The target is a DUF1858 domain-containing protein from Bacillota.

Target sequence: MARTITKDMLIPEILEMDPYIANMLMAQGMHCISCYAAAGESLAEAMFVHGYSADDIDVMVNELNDYLKQKEEYEAENDAEARKAAGVEPADASSENV

Starting binder sequence: SLEKKLRFANMILRVVKRDVNGFYPEALAVPEMLETGITRAENDMAMLRDLIRTFEKGDQKDPEIREILRELRKYYRKVERILKRLKEKHAAN

Folding the sequences together gives this model.
């Protein structure tokens, strides 16, 4: 369902998935994201060149994918609530207080 | 569910708190970091704004909703002030 980031994906591909990904990459010290995007480097290549270990790269990939998964779940909750507000609620509507 | 919405909001708050306590003070001190700082602040504010709008639709008597809104609005204002300072310094260059 959700798109998954791998360490071998190119920086431009990853940035197109979500605008906030830039914030997460910059938080790890990759301040010149556009430089890496112009070079056509993968996430792993960019991080390795800047002294990150293989473990650091795995942590970054996991953090990005956790973000995408949680955002997808969040958006799905909002979409479900919007449809419920627009239509007739099923029997479980009596138990909802949010 | 409210749990999933709260989980995501708390994750974003953790990232924004890290930015407020670490990155933004550095970006305000280093002219080369001003443009990056502005972009990052605009993205933080956009995310916080979306979350605020989400929880404003919830039950305002629910203590969890009141608490998360208080935190989201607090950091929205902090980042808003930081963004203004970043833009002022950037324009002076």
């Amino acid at each position: 369902m959700a798109r998954t980031i791998t360490k071998d994906m190119l920086i431009p591909e990853i940035l197109e998935m979500d605008p906030y990904i830039a914030n997460m990459l910059m938080a790890q010290g990759m301040h010149c994201i556009s430089c890496y995007a112009a070079a056509g480097e993968s996430l792993a290549e960019a991080m390795f060149v800047h002294g990150y270990s293989a473990d650091d790269i795995d942590v970054m990939v996991n953090e990005l994918n956790d973000y995408l998964k949680q955002k997808e779940e969040y958006e799905a909750e909002n979409d479900a609530e919007a449809r419920k507000a627009a239509g007739v609620e099923p029997a479980d509507a009596s138990s909802e207080n949010v | 569910s409210l749990e999933k919405k709260l989980r995501f909001a708390n994750m974003i708050l953790r990232v924004v708190k890290r930015d407020v306590n670490g990155f933004y003070p550095e970006a305000l001190a280093v002219p080369e970091m001003l443009e990056t700082g502005i972009t990052r602040a605009e993205n933080d504010m956009a995310m916080l704004r979306d979350l605020i709008r989400t929880f404003e639709k919830g039950d305002q008597k629910d203590p969890e909703i009141r608490e998360i809104l208080r935190e989201l609005r607090k950091y929205y204002r902090k980042v808003e002030r930081i963004l203004k300072r970043l833009k002022e310094k950037h324009a002076a260059n």

Every structure and every effect on binding described here is a computational prediction, not a measurement.

Does changing the binder's arginine 7 to tyrosine and leucine 51 to glutamate improve binding, or is it a liability?

Result: A large predicted liability, so the starting design remains the incumbent. In the binder's first helix, Tyr7 still lies against target Gln70 but lacks the charge for arginine's salt bridge to target Glu73. In the second helix, Glu51 gives up leucine's contact with target Tyr74, whose ring probably prefers a nonpolar neighbour.

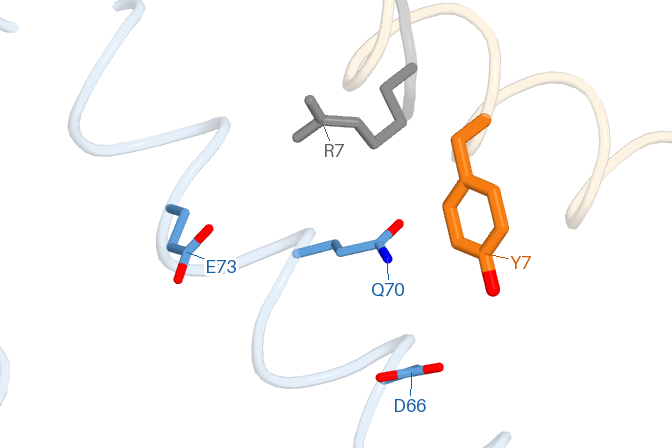
Arginine 7 to tyrosine beside target Gln70 and Glu73, with the old side chain gray, the new one orange and target residues blue. Only one of the repeated predictions is pictured each time, with dashes for its possible hydrogen bonds; only those that persist from model to model count as bonds in the text.

Where do phenylalanine 8 to methionine and methionine 47 to glutamine belong: stronger binder, weaker binder, or no change?

Result: Weaker binder, by prediction. Met8 touches the same target residues as the ring it replaces: Tyr67, Gln70, Lys71 and Tyr74. The more polar Gln47 keeps target Tyr20 but loses Tyr67, as does binder Ile12. Thinner packing around that tyrosine may explain the decline.

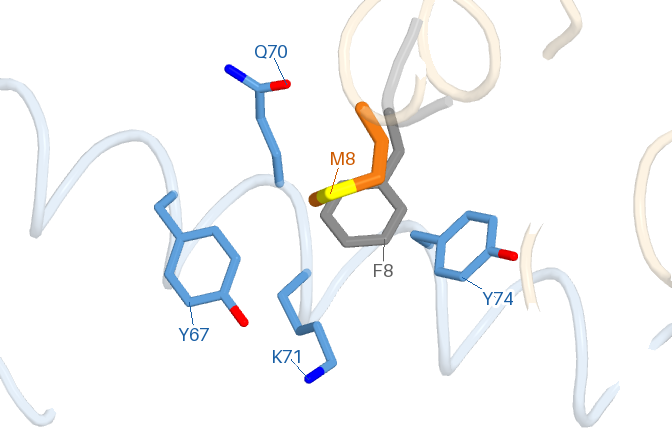
Phenylalanine 8 to methionine among target Tyr67, Gln70, Lys71 and Tyr74.

Do phenylalanine 8 to arginine and phenylalanine 23 to histidine leave the binder gripping the target better or worse than the incumbent?

Result: Far worse in the prediction, with no reliable placement on the target. Binder Phe23 ordinarily rests on target His31, while Phe8 sits between target Tyr67 and Tyr74. Putting a positive charge there, beside target Lys71, is a plausible cause, though the replacements are not tested apart.

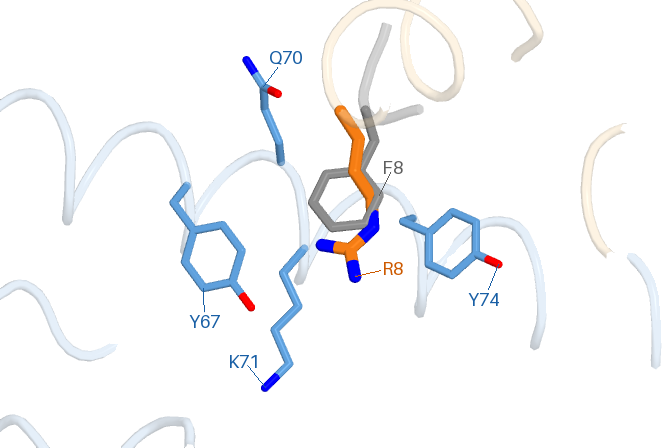
Phenylalanine 8 to arginine, with target Tyr67, Gln70, Lys71 and Tyr74.

Would swapping the incumbent for a candidate with methionine 11 to leucine and aspartate 44 to arginine improve our hold on the target?

Result: No, a major predicted setback, and the binding arrangement becomes uncertain. In the incumbent, Met11 lies against target Tyr67 and Gln70, and Asp44 hydrogen-bonds to target Tyr20 and Asn23. Leucine stays hydrophobic, whereas arginine reverses the charge and cannot accept those bonds, making it the likelier culprit.

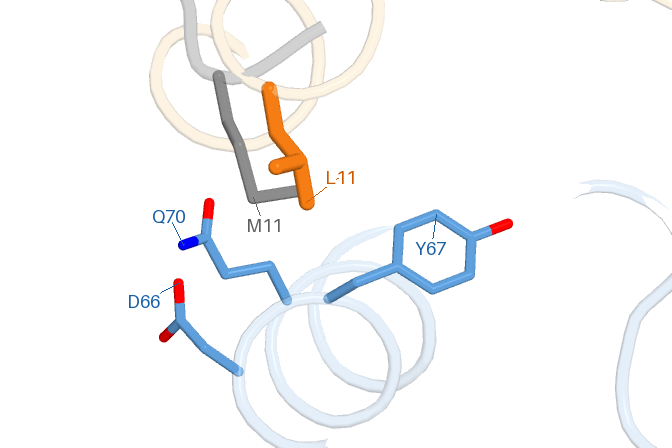
Methionine 11 to leucine near target Asp66, Tyr67 and Gln70.

Are aspartate 44 to glutamate and aspartate 50 to glutamine likely to hurt the interaction?

Result: Yes, they are expected to hurt it badly. Glu44 keeps the hydrogen bond to target Tyr20 but loses the one to Asn23. Gln50 leans on target Tyr74 instead of hydrogen-bonding to it. Each side chain grows by one carbon, which may carry its polar tip past a partner.

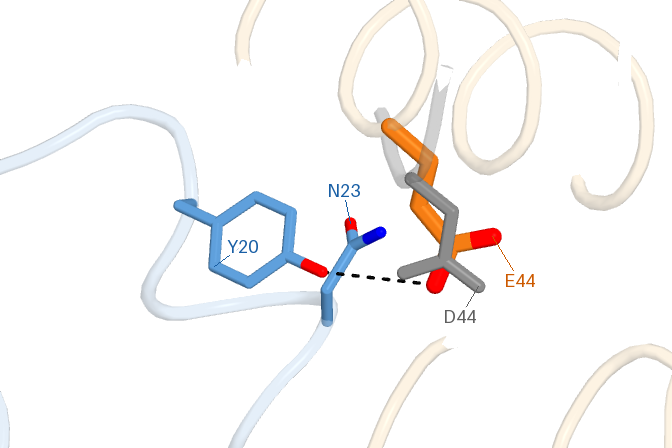
Aspartate 44 to glutamate beside target Tyr20 and Asn23.

Do leucine 51 to asparagine and aspartate 59 to glutamate improve binding, or are they a liability?

Result: A severe liability, as modelled. Binder position 59, in a loop, has no lasting target contact either way. Asn51 lets go of target Tyr74, and binder Lys5 loses both that ring and its salt bridge to target Glu81. A polar residue at 51 seems to loosen this end of the interface.

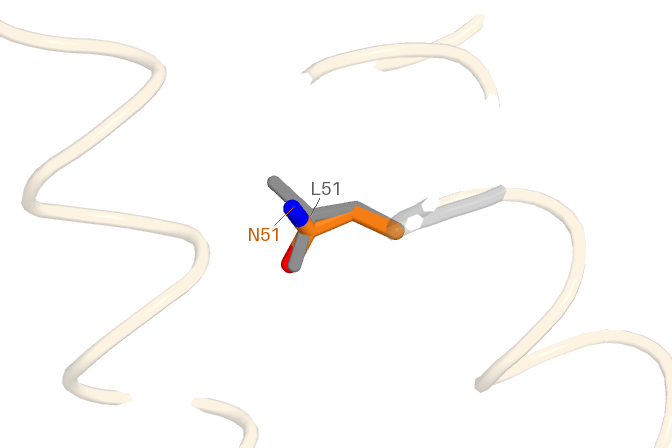
Leucine 51 to asparagine, with no target residue near enough to draw.

Which bin takes serine 1 to histidine with lysine 5 to histidine: stronger binder, weaker binder, or no change?

Result: No appreciable predicted change, so the incumbent stays. At the binder's tip, His1 only grazes target Glu77 and Glu81, losing serine's backbone hydrogen bond to Glu77. His5 keeps lysine's packing on target Tyr74 and Glu77 and trades the Glu81 salt bridge for a hydrogen bond to Asn78. That bridge appears dispensable.

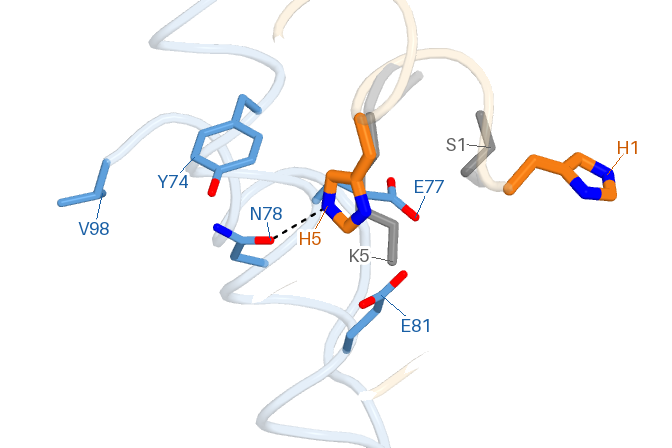
Serine 1 to histidine and lysine 5 to histidine near target Tyr74, Glu77, Asn78 and Glu81.

With arginine 7 to asparagine and asparagine 43 to serine, does the candidate bind better or worse than the incumbent?

Result: Neither; computed binding looks about equal. Asn7 hardly reaches target Gln70 and loses the bridge to Glu73. Ser43 merely brushes target Tyr20 and Asn23, dropping a hydrogen bond to the latter. Since losing Arg7 is tolerated here, Glu51 looks more responsible for the first candidate's decline.

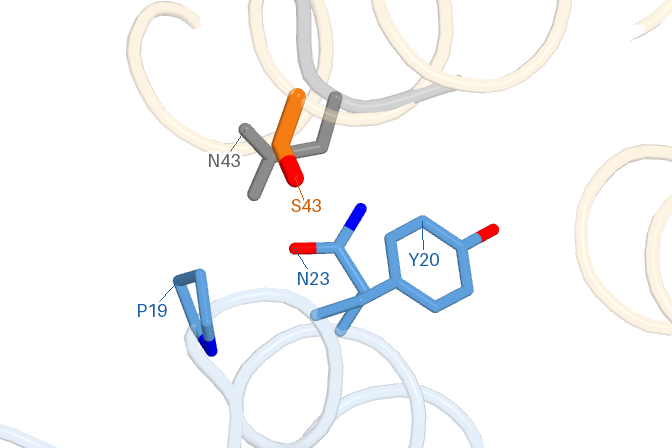
Asparagine 43 to serine beside target Pro19, Tyr20 and Asn23.

Would adopting leucine 2 to aspartate and leucine 51 to tryptophan improve our hold on the target?

Result: No, a steep predicted setback, with no trustworthy complex to inspect. Binder Leu2 has no stable target contact to lose, which points toward position 51. Tryptophan is hydrophobic but may be too bulky for leucine's place against target Tyr74.

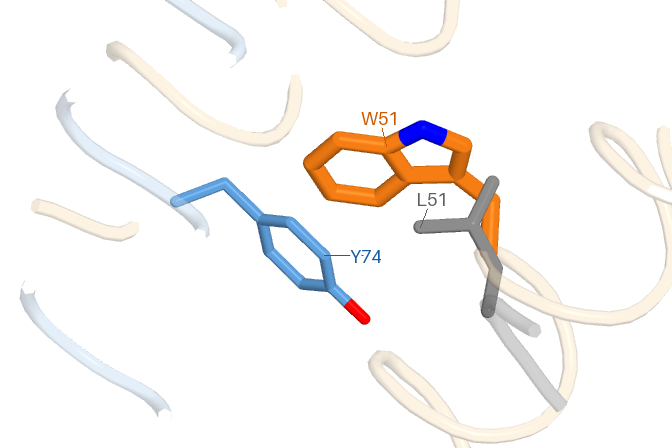
Leucine 51 to tryptophan next to target Tyr74.

Should we expect phenylalanine 23 to methionine and aspartate 44 to asparagine to hurt the interaction?

Result: No, the predicted interaction stays about the same, and the incumbent is kept. Met23 drops the contact with target His31 at little apparent cost. Asn44 preserves the hydrogen bonds to target Tyr20 and Asn23. Set beside glutamate and arginine, this suggests that a short hydrogen-bonding side chain matters more at 44 than negative charge.

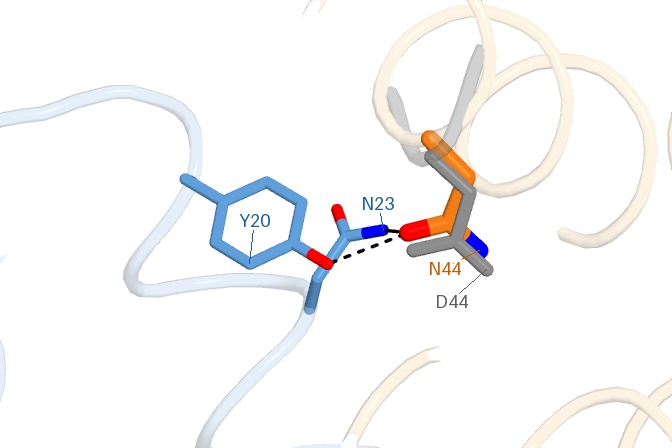
Aspartate 44 to asparagine with target Tyr20 and Asn23.

Are valine 16 to phenylalanine and threonine 54 to leucine an improvement or a liability?

Result: A large liability in the model, and the binder shifts on the target. Phe16 presses on target Tyr20, which valine scarcely reached. Leu54 still touches target Tyr74 but has no hydroxyl for threonine's hydrogen bonds to Tyr74 and Asn78. Added bulk, lost bonds or both could drive the shift.

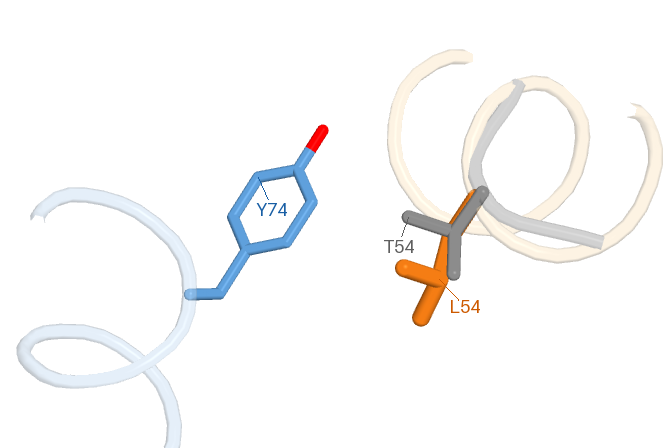
Threonine 54 to leucine beside target Tyr74.

How would you sort lysine 4 to arginine with lysine 5 to phenylalanine: stronger binder, weaker binder, or no change?

Result: A much weaker predicted binder, with no dependable placement. In the incumbent, Lys4 pairs with target Glu77 and Lys5 with target Glu81. Arginine retains the charge; phenylalanine's large, wholly nonpolar ring may fit this acidic edge poorly. Without reliable contacts, that remains a guess.

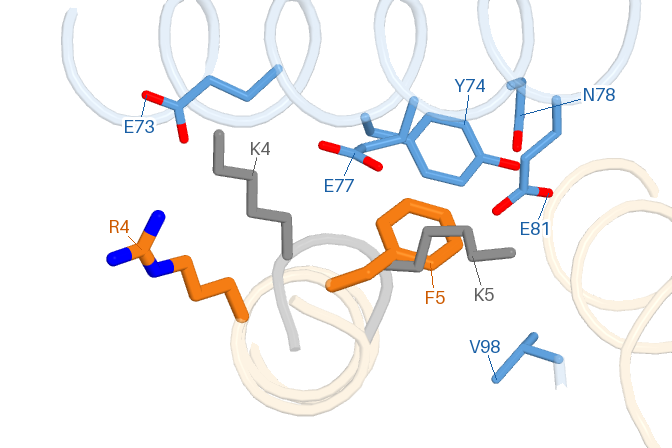
Lysine 4 to arginine and lysine 5 to phenylalanine near target Glu73, Tyr74, Glu77 and Glu81.

After the replacements leucine 2 to methionine and methionine 11 to leucine, does the binder hold the target better or worse than the incumbent does?

Result: Better, by prediction, and this candidate becomes the incumbent. The contacts do not explain the gain: Met2 makes no lasting contact, and Leu11 meets target Tyr67 and Gln70 just as methionine did. Leucine is evidently acceptable at 11, which strengthens the earlier suspicion of Arg44.

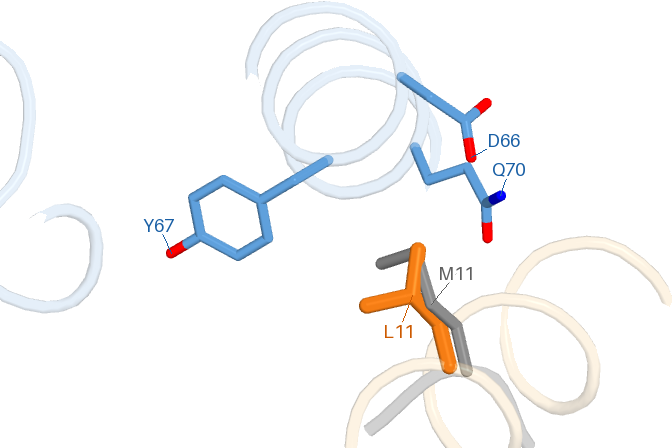
Methionine 11 to leucine with target Asp66, Tyr67 and Gln70.

Would trading the incumbent for one with lysine 5 to histidine and leucine 51 to proline improve our hold on the target?

Result: No, a large computed setback. His5 again hydrogen-bonds to target Asn78, as in an earlier neutral candidate. Pro51 only skims target Tyr74, and binder Asp50 loses its hydrogen bond and Thr54 its packing with that residue. Proline cannot donate a backbone hydrogen bond and probably disturbs the second helix.

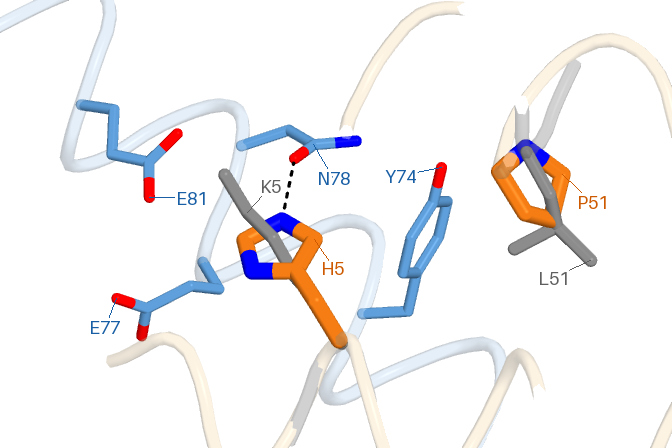
Lysine 5 to histidine and leucine 51 to proline near target Tyr74, Glu77, Asn78 and Glu81.

Is the interaction likely to suffer from lysine 4 to arginine and phenylalanine 8 to leucine?

Result: Yes, it is predicted to suffer, even though Arg4 gains salt bridges to target Glu73 and Glu77. Leu8 still lies against target Tyr67, Lys71 and Tyr74, but meets Gln70 through a backbone hydrogen bond instead of packing, and binder Leu11 loses Gln70. Like methionine, leucine may fill this site less well than an aromatic ring.

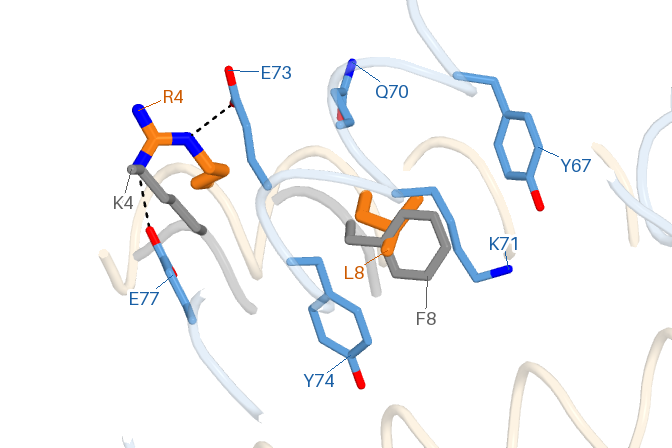
Lysine 4 to arginine and phenylalanine 8 to leucine among target Tyr67, Gln70, Lys71, Glu73, Tyr74 and Glu77.

Do lysine 5 to leucine and asparagine 43 to arginine improve binding, or are they a liability?

Result: They improve predicted binding, and both enter the incumbent. Leu5 forgoes the bridge to target Glu81 but lies across Tyr74, Glu77 and now Asn78. Arg43 keeps the hydrogen bond to target Asn23 and spreads its long side chain over Pro19, Tyr20 and Asn23. Broader packing at either site could account for the gain.

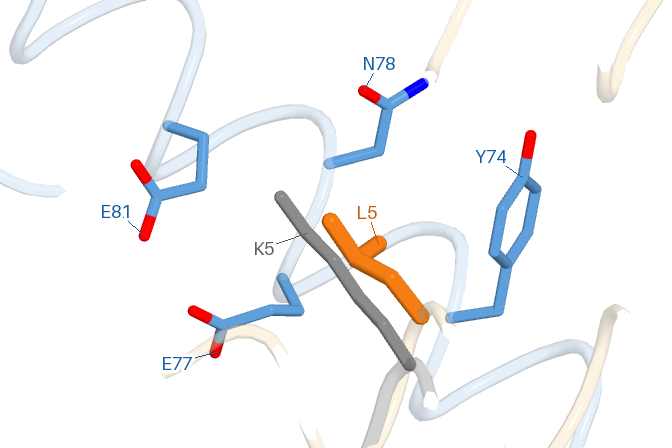
Lysine 5 to leucine beside target Tyr74, Glu77, Asn78 and Glu81.

Stronger binder, weaker binder, or no change: where do arginine 43 to methionine and leucine 51 to tryptophan fall?

Result: A far weaker binder in the prediction, with no convincing bound arrangement. Methionine cannot make arginine's hydrogen bond to target Asn23, but serine lost that bond without evident harm. Trp51 has now accompanied this kind of collapse twice, so crowding at target Tyr74 is the stronger suspect.

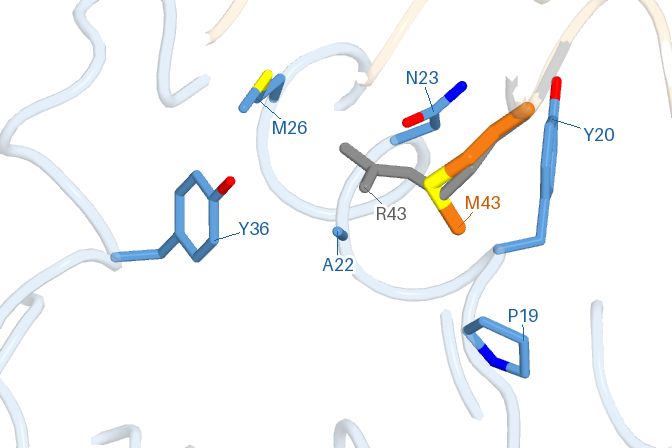
Arginine 43 to methionine near target Pro19, Tyr20 and Asn23.

Do valine 15 to threonine and aspartate 19 to asparagine leave the candidate bound to the target better or worse than the incumbent?

Result: Better, as modelled, and both are kept. Thr15 holds valine's contact with target Tyr20 and adds Met24. Where aspartate hardly touched, Asn19 rests on target Ala27 and hydrogen-bonds to the backbone of Asn23 and Ala27, plausibly because its amide can donate to carbonyl oxygens. Binder Phe23 and Glu26 also engage target His31. The replacements' separate contributions are unknown.

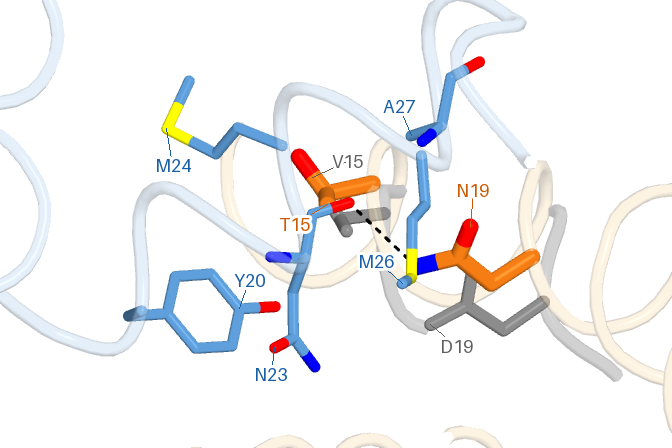
Valine 15 to threonine and aspartate 19 to asparagine among target Tyr20, Asn23, Met24 and Ala27.

This candidate is the best overall, carrying Met2, Leu5, Leu11, Thr15, Asn19 and Arg43. Its interface is modelled with confidence, and its predicted binding is far better than the starting design's.

Final binder sequence: SMEKLLRFANLILRTVKRNVNGFYPEALAVPEMLETGITRAERDMAMLRDLIRTFEKGDQKDPEIREILRELRKYYRKVERILKRLKEKHAAN

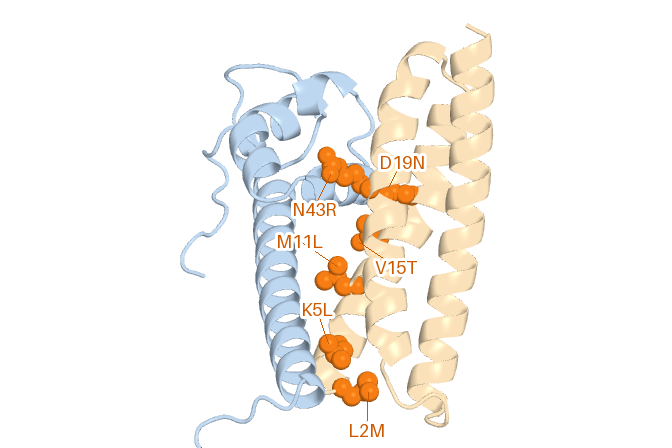
The final complex, with the target pale blue, the binder pale orange and side chains that differ from the start as orange spheres.

What, then, does this target want? Because replacements came in pairs, preferences at single positions are inferences. Around target Tyr67 and Tyr74, the predictions favor closely fitted hydrophobic side chains on the binder: phenylalanine at 8 and leucine at 5, 11 and 51. Binder Asp50 and Thr54 add hydrogen bonds to target Tyr74, with Thr54 also reaching Asn78.

Around target Tyr20, Asn23 and Ala27, they favor polar groups of suitable reach: aspartate or asparagine at binder position 44, arginine at 43, asparagine at 19 and threonine at 15, with methionine at 47 covering Tyr20. Salt bridges to the target's glutamates appear to matter less.

The predictions disfavor polar, bulky or helix-breaking replacements for binder Leu51, giving up the ring at 8, and lengthening the side chain at 44. Phenylalanine at 5 or 16, glutamine at 47 or 50 and leucine at 54 also merit caution, as each appears only in a candidate with weaker predicted binding.